The target is a Gp53 family protein from Bifidobacterium, or possibly one domain of it. Its binding site is largely helical, with aromatic side chains set among charged ones, and the binder is an 83-residue helical miniprotein.

Target sequence: MRIELTVDVPPAHWVTENGPHGSHWALSRKRRALKELGYLRCLNGARGVHMAKAHVTAYVQYPSNNRADPTNAGPTAKPIIDGFTWAGLWLDDDSAHVLGPDFRREQGTTGVKGLHRIRFVVEDASAVAVGREA

Starting binder sequence: MSEEERRELLRFQARLLLEDSNEFLADEDTPDFPRIALRKIRAILTSMLERGEEIDPEKLEAILKVFEFFDEAEREAFLREDQ

Computed backbone of the complex, before any changes:
């Protein structure tokens, strides 16, 4: 089973490891917004879907043709994934339940100033049936 | 959105605010004055979540305004230091 959850991240909520965050309270607000965004996106795109174990790949699309390393999206992706957990996509987002996320760069820009987009590809890793490849 | 989904969203929002309150209280750099308010907020949120009652959206909004107040106060202090 494979699903895709694509999340548009406004510039106000984009968080990087070394970027400016403003106050600790502003960072807290951004993280809460990202958790809610992931929660709602999962309910709208994968309602009732549950994977006992999953592999996650995060394809990060930037608003410009910069050379940013997609792993810099980690602080943004983590709270979004926490939102998927709360929506019931898996029991917990620890290494026993969630593999990854593996970060990759999406081709092209988002086409909207300041807007980032993360396409989460979520693949069921709990059941491997021999000869199920298609 | 169904009424049940709205109730669950409100509980999720309350839990997020509780998590943040705990995180700020554990942070050694959090100033003393916010700590007084954060302890009260933690108690309110814990009580609402443990009782299993409907989350009062007006109480959540009031708590959000307190967080916004601390954000504004921190930014004002930073601007004064740059003078």
């Amino acid at each position: 089973m494979r699903i895709e959850l694509t999340v548009d991240v406004p510039p106000a909520h984009w968080v990087t490891e070394n970027g400016p965050h403003g106050s600790h309270w502003a960072l807290s607000r951004k993280r809460r917004a990202l958790k809610e965004l992931g929660y709602l996106r999962c309910l709208n795109g994968a309602r009732g879907v549950h994977m006992a174990k999953a592999h996650v790949t995060a394809y990060v699309q930037y608003p410009s043709n910069n050379r940013a390393d997609p792993t810099n999206a980690g602080p943004t992706a983590k709270p979004i994934i926490d939102g998927f957990t709360w929506a019931g996509l898996w029991l917990d987002d620890d290494s026993a339940h969630v593999l990854g996320p593996d970060f990759r760069r999406e081709q092209g820009t988002t086409g909207v100033k300041g807007l980032h987009r993360i396409r989460f590809v979520v693949e069921d890793a709990s059941a491997v049936a021999v000869g199920r490849e298609a | 959105m169904s009424e049940e989904e709205r109730r669950e969203l409100l509980r999720f929002q309350a839990r997020l605010l509780l998590e943040d309150s705990n995180e700020f209280l554990a942070d050694e750099d959090t100033p003393d004055f916010p700590r007084i308010a954060l302890r009260k907020i933690r108690a309110i949120l814990t009580s609402m979540l443990e009782r299993g009652e409907e989350i009062d959206p007006e109480k959540l909004e009031a708590i959000l305004k307190v967080f916004e107040f601390f954000d504004e106060a921190e930014r004002e202090a930073f601007l004064r230091e740059d003078q």

Binder helix 1 runs along target R32, K35, E36, Y39 and W86, while helices 2 and 3 gather around target W25. All structures and outcomes here are computed predictions for this interface, not measurements. Each variant is compared with the parent sequence, the best design up to that point, and every substitution is in the binder.

In the starting design, D20 of helix 1 hydrogen-bonds to target S28 and forms a salt bridge with target R32, while F70 of helix 3 packs on target W25. With D20Y/F70D, computed binding goes down sharply, and no reliable pose emerges. Removing a charge pair and placing a carboxylate against an indole ring could each be costly.

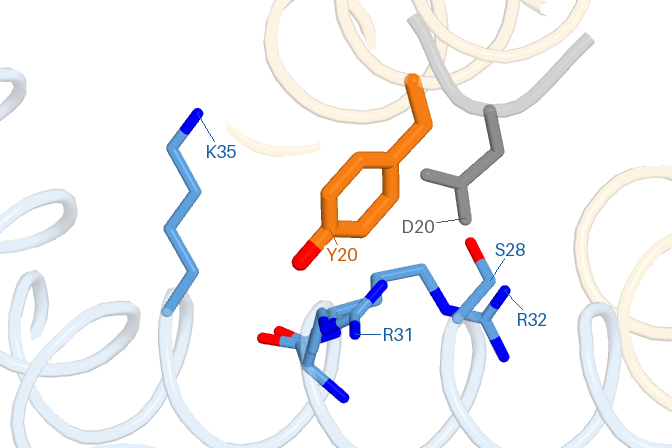
D20Y near target S28, R31, R32 and K35, with the old side chain gray, the new one orange and target residues blue. Here and below, any dashes link polar atoms that lie close in one sampled model; some don't hold up in repeat predictions, and the text doesn't count them.

A73V enlarges a helix 3 residue that has no steady contact with the target. The variant is a better predicted binder. Valine makes no steady contact either, but neighboring binder E74 gains a hydrogen bond to target W25, so the effect may be indirect. A73V joins the parent sequence.

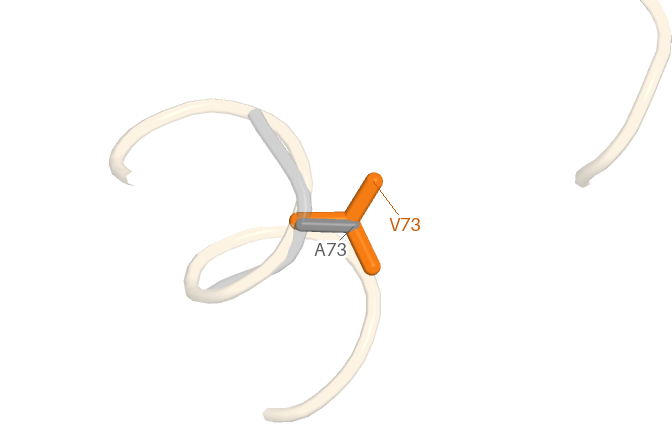
A73V, with no target residue close enough to be drawn.

F70W/D71Q alters adjacent residues that both lie against target W25; D71 also hydrogen-bonds to target S23 and pairs with target R29. The modelled interaction gets much weaker. Both new side chains still touch W25, but neutral Q71 keeps neither polar link, and binder P34 loses its packing on W25. The missing charge, the larger ring or both may be responsible.

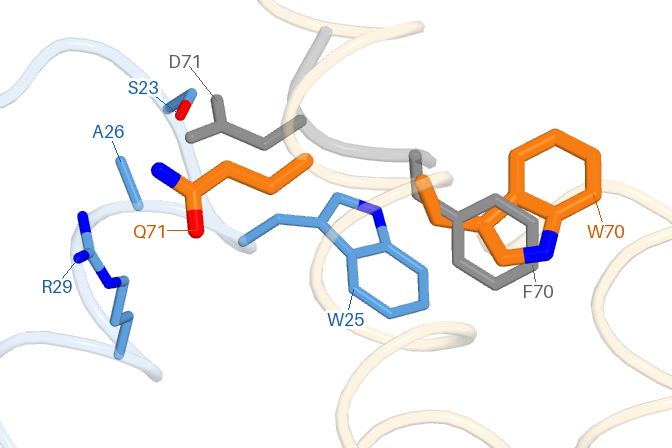
F70W/D71Q with target S23, W25, A26 and R29.

Binder D71 changes again in E19D/D71P, along with E19, the helix 1 partner of target K35. This pair is predicted to destabilize the complex greatly. The shorter D19 makes no steady contact, and P71 retains only packing on target W25. Both salt bridges are gone, and proline may also distort helix 3.

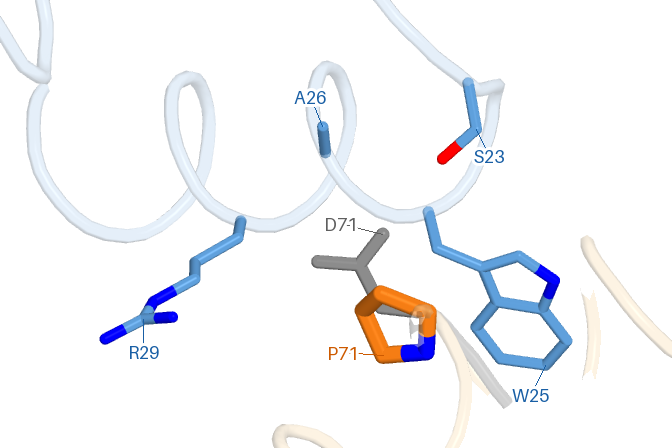
D71P with target S23, W25, A26 and R29.

In the parent sequence, F67 of helix 3 rests against target R32. F67N gives a far poorer predicted binder, with no dependable placement on the target. A small polar amide probably cannot replace the broad ring, either against the arginine or within the binder's own packing.

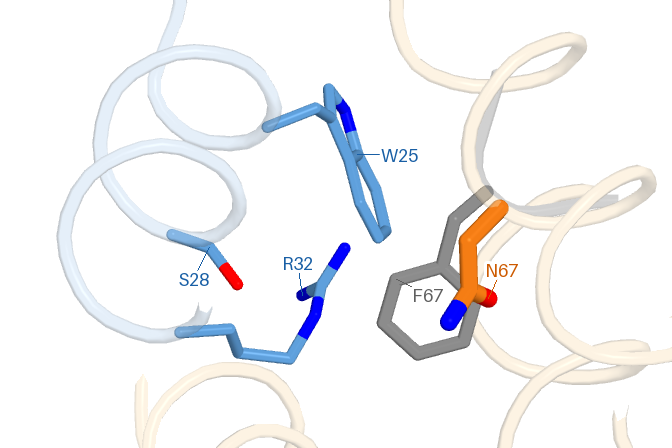
F67N, laid onto the earlier design's pose, with target W25, S28 and R32.

P34N/F70L replaces residues from helices 2 and 3 that both pack on target W25. Computed binding falls steeply, and the pose becomes uncertain. Leucine is still hydrophobic but lacks a flat face, and asparagine is polar, so either might spoil the fit around the tryptophan.

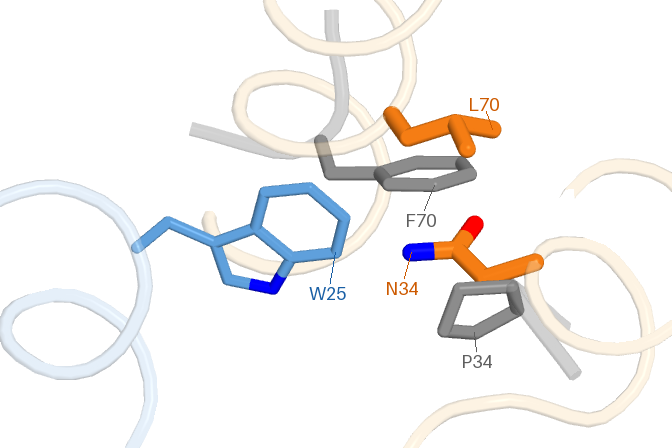
P34N/F70L with target W25.

On helix 1, E5 forms a salt bridge with target R47, and L17 packs on target R32. E5W/L17Q makes the modelled interaction much weaker and leaves no trustworthy pose. The cause could be the bulky tryptophan, the lost charge or the more polar surface offered to R32.

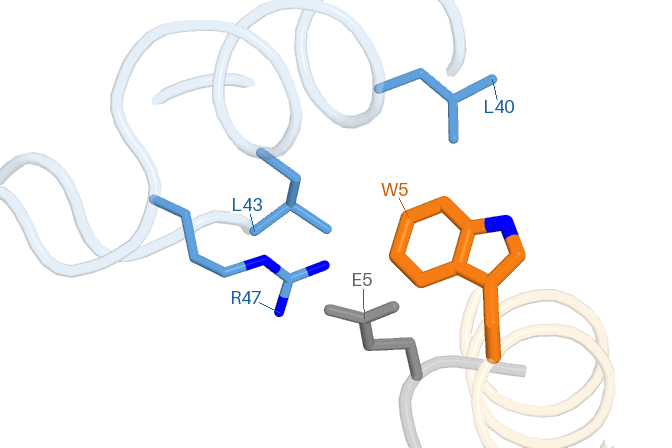
E5W with target L40, L43 and R47.

E19K/F70P changes the partner of target K35 and a ring that lies on target W25. The result is a much poorer predicted binder whose position cannot be assigned with confidence. Lysine would bring like charges together, while proline removes the ring and tends to break helices.

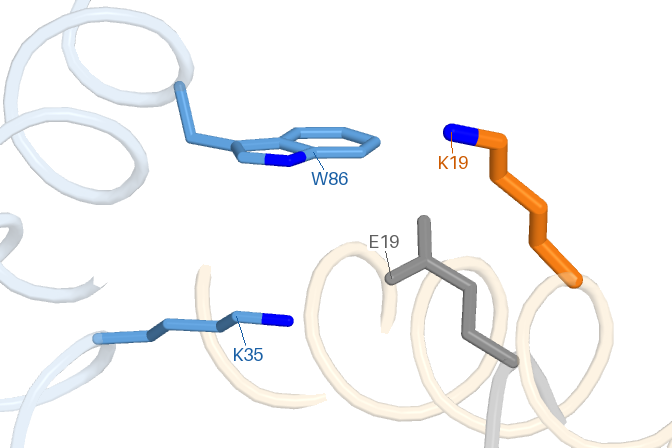
E19K, laid onto the earlier design's pose, with target K35 and W86.

Binder F12 nestles among target K35, E36, Y39 and W86, and L16, a turn along helix 1, touches target R32 and K35. F12Y/L16K is predicted to destabilize the complex severely. No convincing pose is found. The added hydroxyl may not fit, and lysine would put a positive charge beside basic target residues.

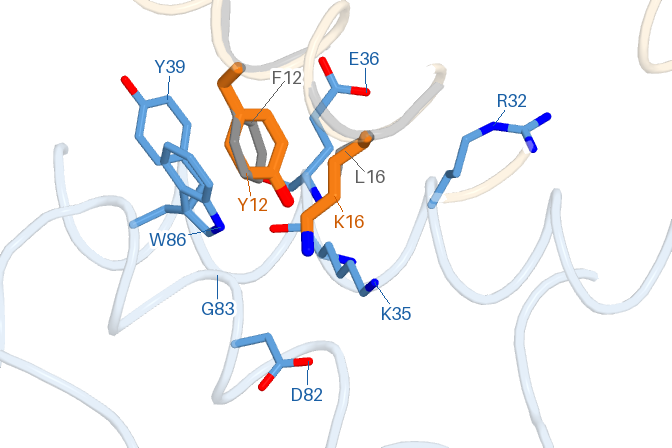
F12Y/L16K, laid onto the earlier design's pose, with target R32, K35, E36, Y39, D82, G83 and W86.

E5Q/Q13R neutralizes the partner of target R47 and replaces a glutamine that hydrogen-bonds to target E36. Computed binding goes up. Q5 only grazes R47, but R13 now forms a salt bridge with E36. The new charge pair plausibly outweighs the one lost at the edge of the site, although the substitutions are not separated here. Both enter the parent sequence.

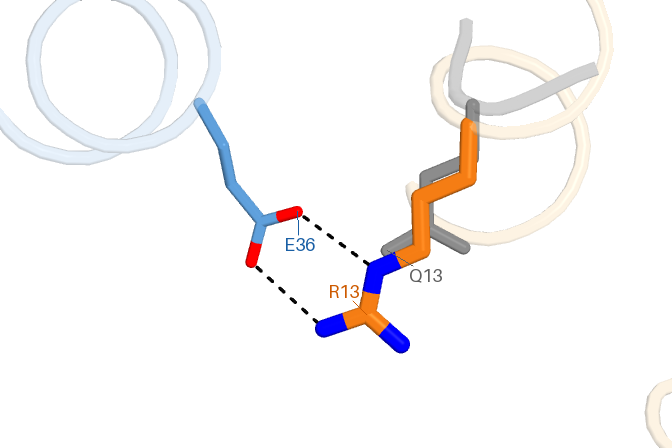
Q13R with target E36.

F12Q/F24I removes aromatic rings from helix 1: F12 in its pocket by target Y39 and W86, and F24 against target H24, W25 and S28. The modelled interaction becomes far weaker, without a well-defined pose. Neither replacement offers a flat nonpolar face, which these ring-rich patches probably favor.

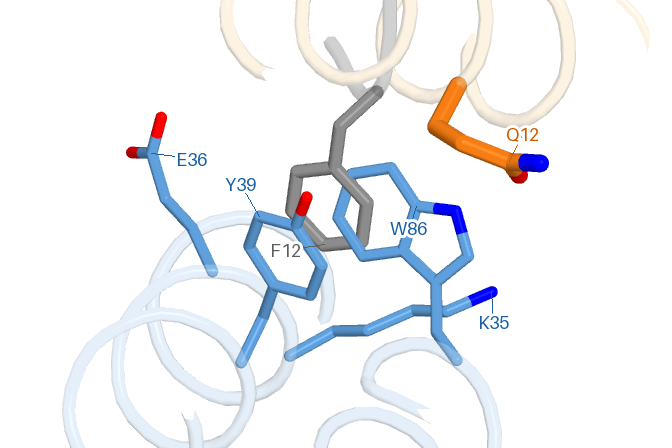
F12Q with target K35, E36, Y39 and W86.

L38F enlarges a helix 2 residue that packs on target W25. Computed binding drops a long way. F38 still touches W25, but binder D71 loses its hydrogen bond to target S23. The extra bulk may disturb a closely fitted pocket, even though the side chain remains hydrophobic.

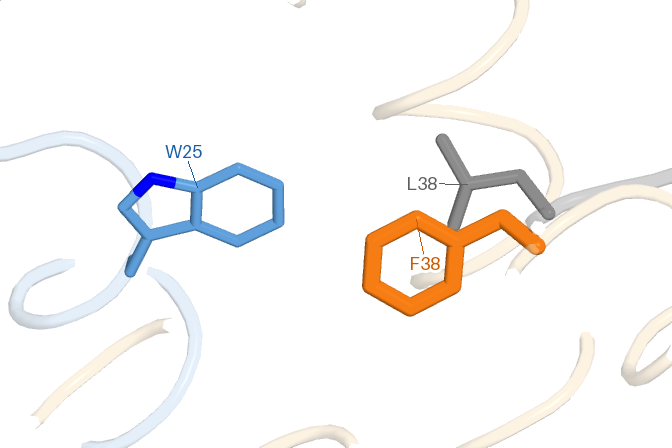
L38F with target W25.

On helix 3, E74 touches target S23 and hydrogen-bonds to target W25, whereas F78 has no steady contact. With E74S/F78E, computed binding stays about the same. S74 merely brushes those residues, and E78 makes no lasting contact. The E74 hydrogen bond therefore seems dispensable, unless the substitutions offset each other. The parent sequence is retained.

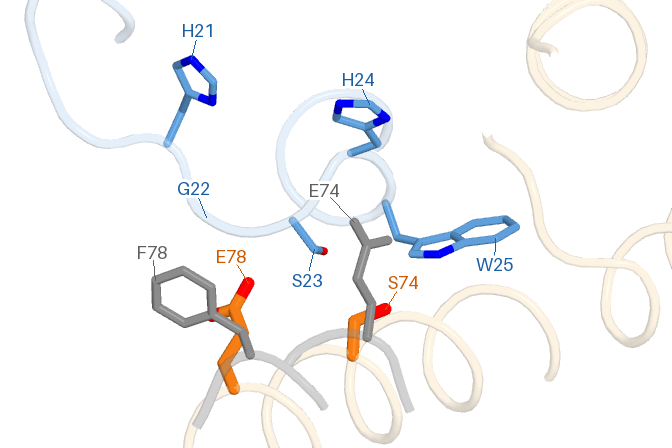
E74S/F78E with target H21, G22, S23, H24 and W25.

L9Y/R75Y introduces tyrosines at L9, which packs on target E36 and Y39, and at R75, which scarcely reaches target S23. This variant is a far poorer predicted binder. Y9 hydrogen-bonds to E36 and touches target L40, while Y75 has no steady partner. Binder R13 loses its salt bridge to E36, and F12 its packing on target K35, suggesting that the new hydrogen bond comes at the expense of more useful contacts.

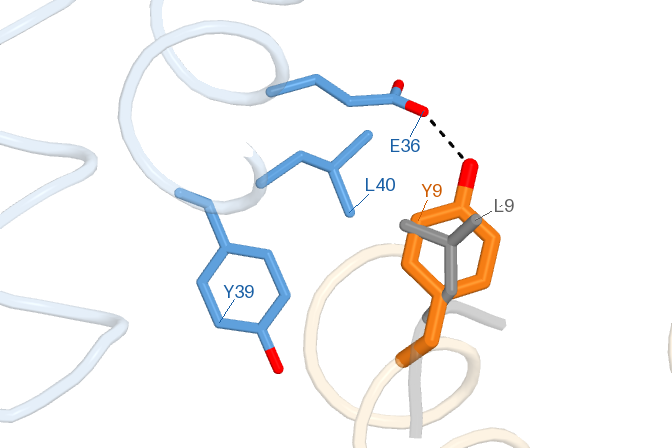
L9Y with target E36, Y39 and L40.

D20V changes only the aspartate that engages target S28 and R32. The substitution is predicted to destabilize the complex markedly. The binder shifts, V20 has no steady contact, and binder L17 comes away from R32. Together with the earlier variant containing D20Y, this suggests that the carboxylate helps hold helix 1 in register.

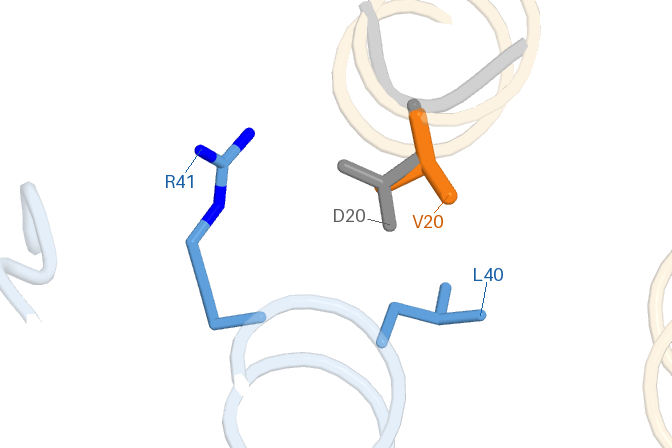
D20V, with the old binder laid onto the new pose, beside target L40 and R41.

R13E/E23F reverses the charge paired with target E36 and replaces a helix 1 glutamate that has no steady contact. Computed binding goes far down, and no credible pose remains. Repulsion between binder E13 and target E36 is the likely explanation, consistent with the gain that accompanied Q13R, though F23 may contribute.

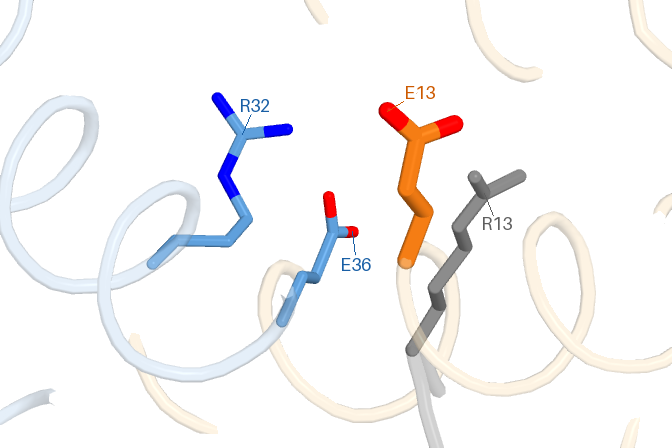
R13E with target R32 and E36.

Binder R15 lies on target W86, while E68 of helix 3 makes no steady contact. R15N/E68A is predicted to stabilize the complex. N15 keeps the packing on W86, A68 stays clear of the target, and binder E74 gains a hydrogen bond to the backbone of target H24. These contacts do not reveal which substitution helps, or why. Both are carried into the parent sequence.

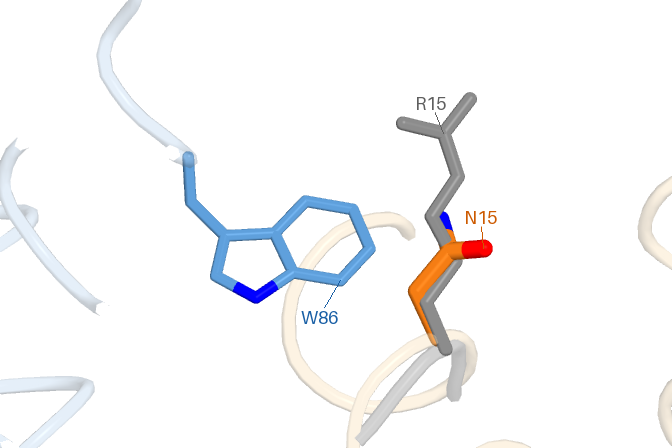
R15N with target W86.

L16F puts a ring in place of the leucine that now packs on target R32, K35 and W86. The modelled interaction gets drastically weaker, and the binder has no reliable position. Since the variant containing L16K also fared poorly, this space probably suits a side chain that is both nonpolar and moderate in size.

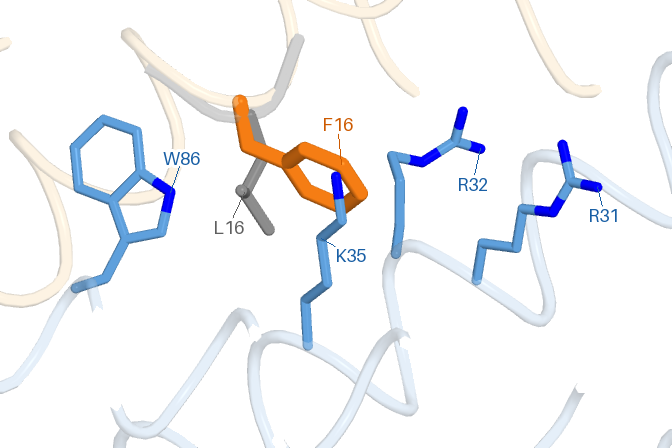
L16F with target R31, R32, K35 and W86.

Q5E/L64D places acids at positions that only skim the target, Q5 near target R47 and L64 near target R32. Computed binding is essentially unchanged. E5 restores the salt bridge to R47, and D64 pairs with target R29 and R32, but binder F67 moves from R32 to R29 and E74 loses its bond to the backbone of target H24. The gains may be cancelled by these rearrangements or by the cost of shedding water from charged groups. The parent sequence stays as it is.

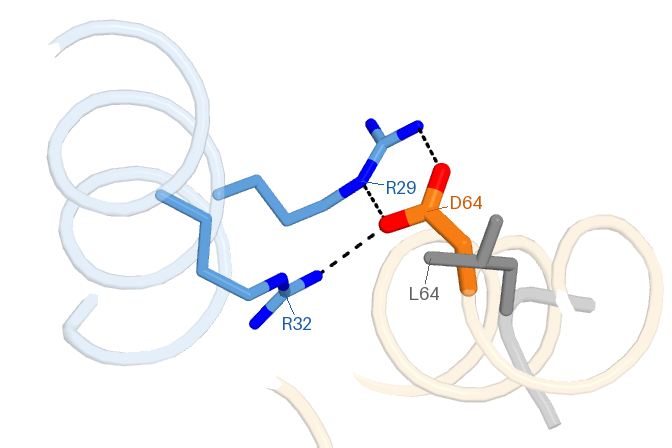
L64D with target R29 and R32.

The best design overall carries E5Q/Q13R/R15N/E68A/A73V. It is a far better predicted binder than the starting design, and its interface is modelled with confidence.

Final binder sequence: MSEEQRRELLRFRANLLLEDSNEFLADEDTPDFPRIALRKIRAILTSMLERGEEIDPEKLEAILKVFAFFDEVEREAFLREDQ

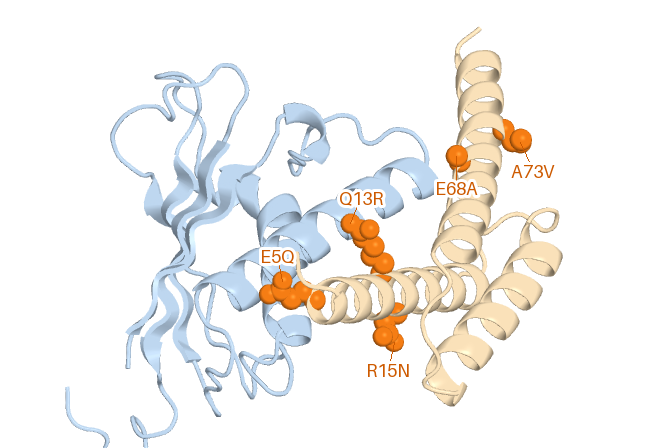
The final complex, with the target pale blue, the binder pale orange and side chains that differ from the start as orange spheres.

The predictions favor a close-fitting nonpolar pocket around target W25, built from binder F24, P34, L38, F67 and F70, and a second nonpolar patch where binder F12 and L16 meet target K35 and W86. Size and shape matter: L16F, L38F and F67N each sharply lower computed binding on their own. The case for F12, F24, P34 and F70 is less direct, because they change only alongside other residues.

Around these patches, the predictions favor matched charges: aspartate at binder position 20 for target S28 and R32, the best supported, then aspartate at 71 for target R29, glutamate at 19 for target K35 and arginine at 13 for target E36. Positions 5, 15, 64, 68, 74 and 78 tolerate the changes seen in at least one variant, valine is favored over alanine at 73, and extra salt bridges at the rim bring no clear predicted gain. The changes to avoid are added bulk in the packed regions, polar groups in place of their rings, like charges facing each other and prolines within helix 3.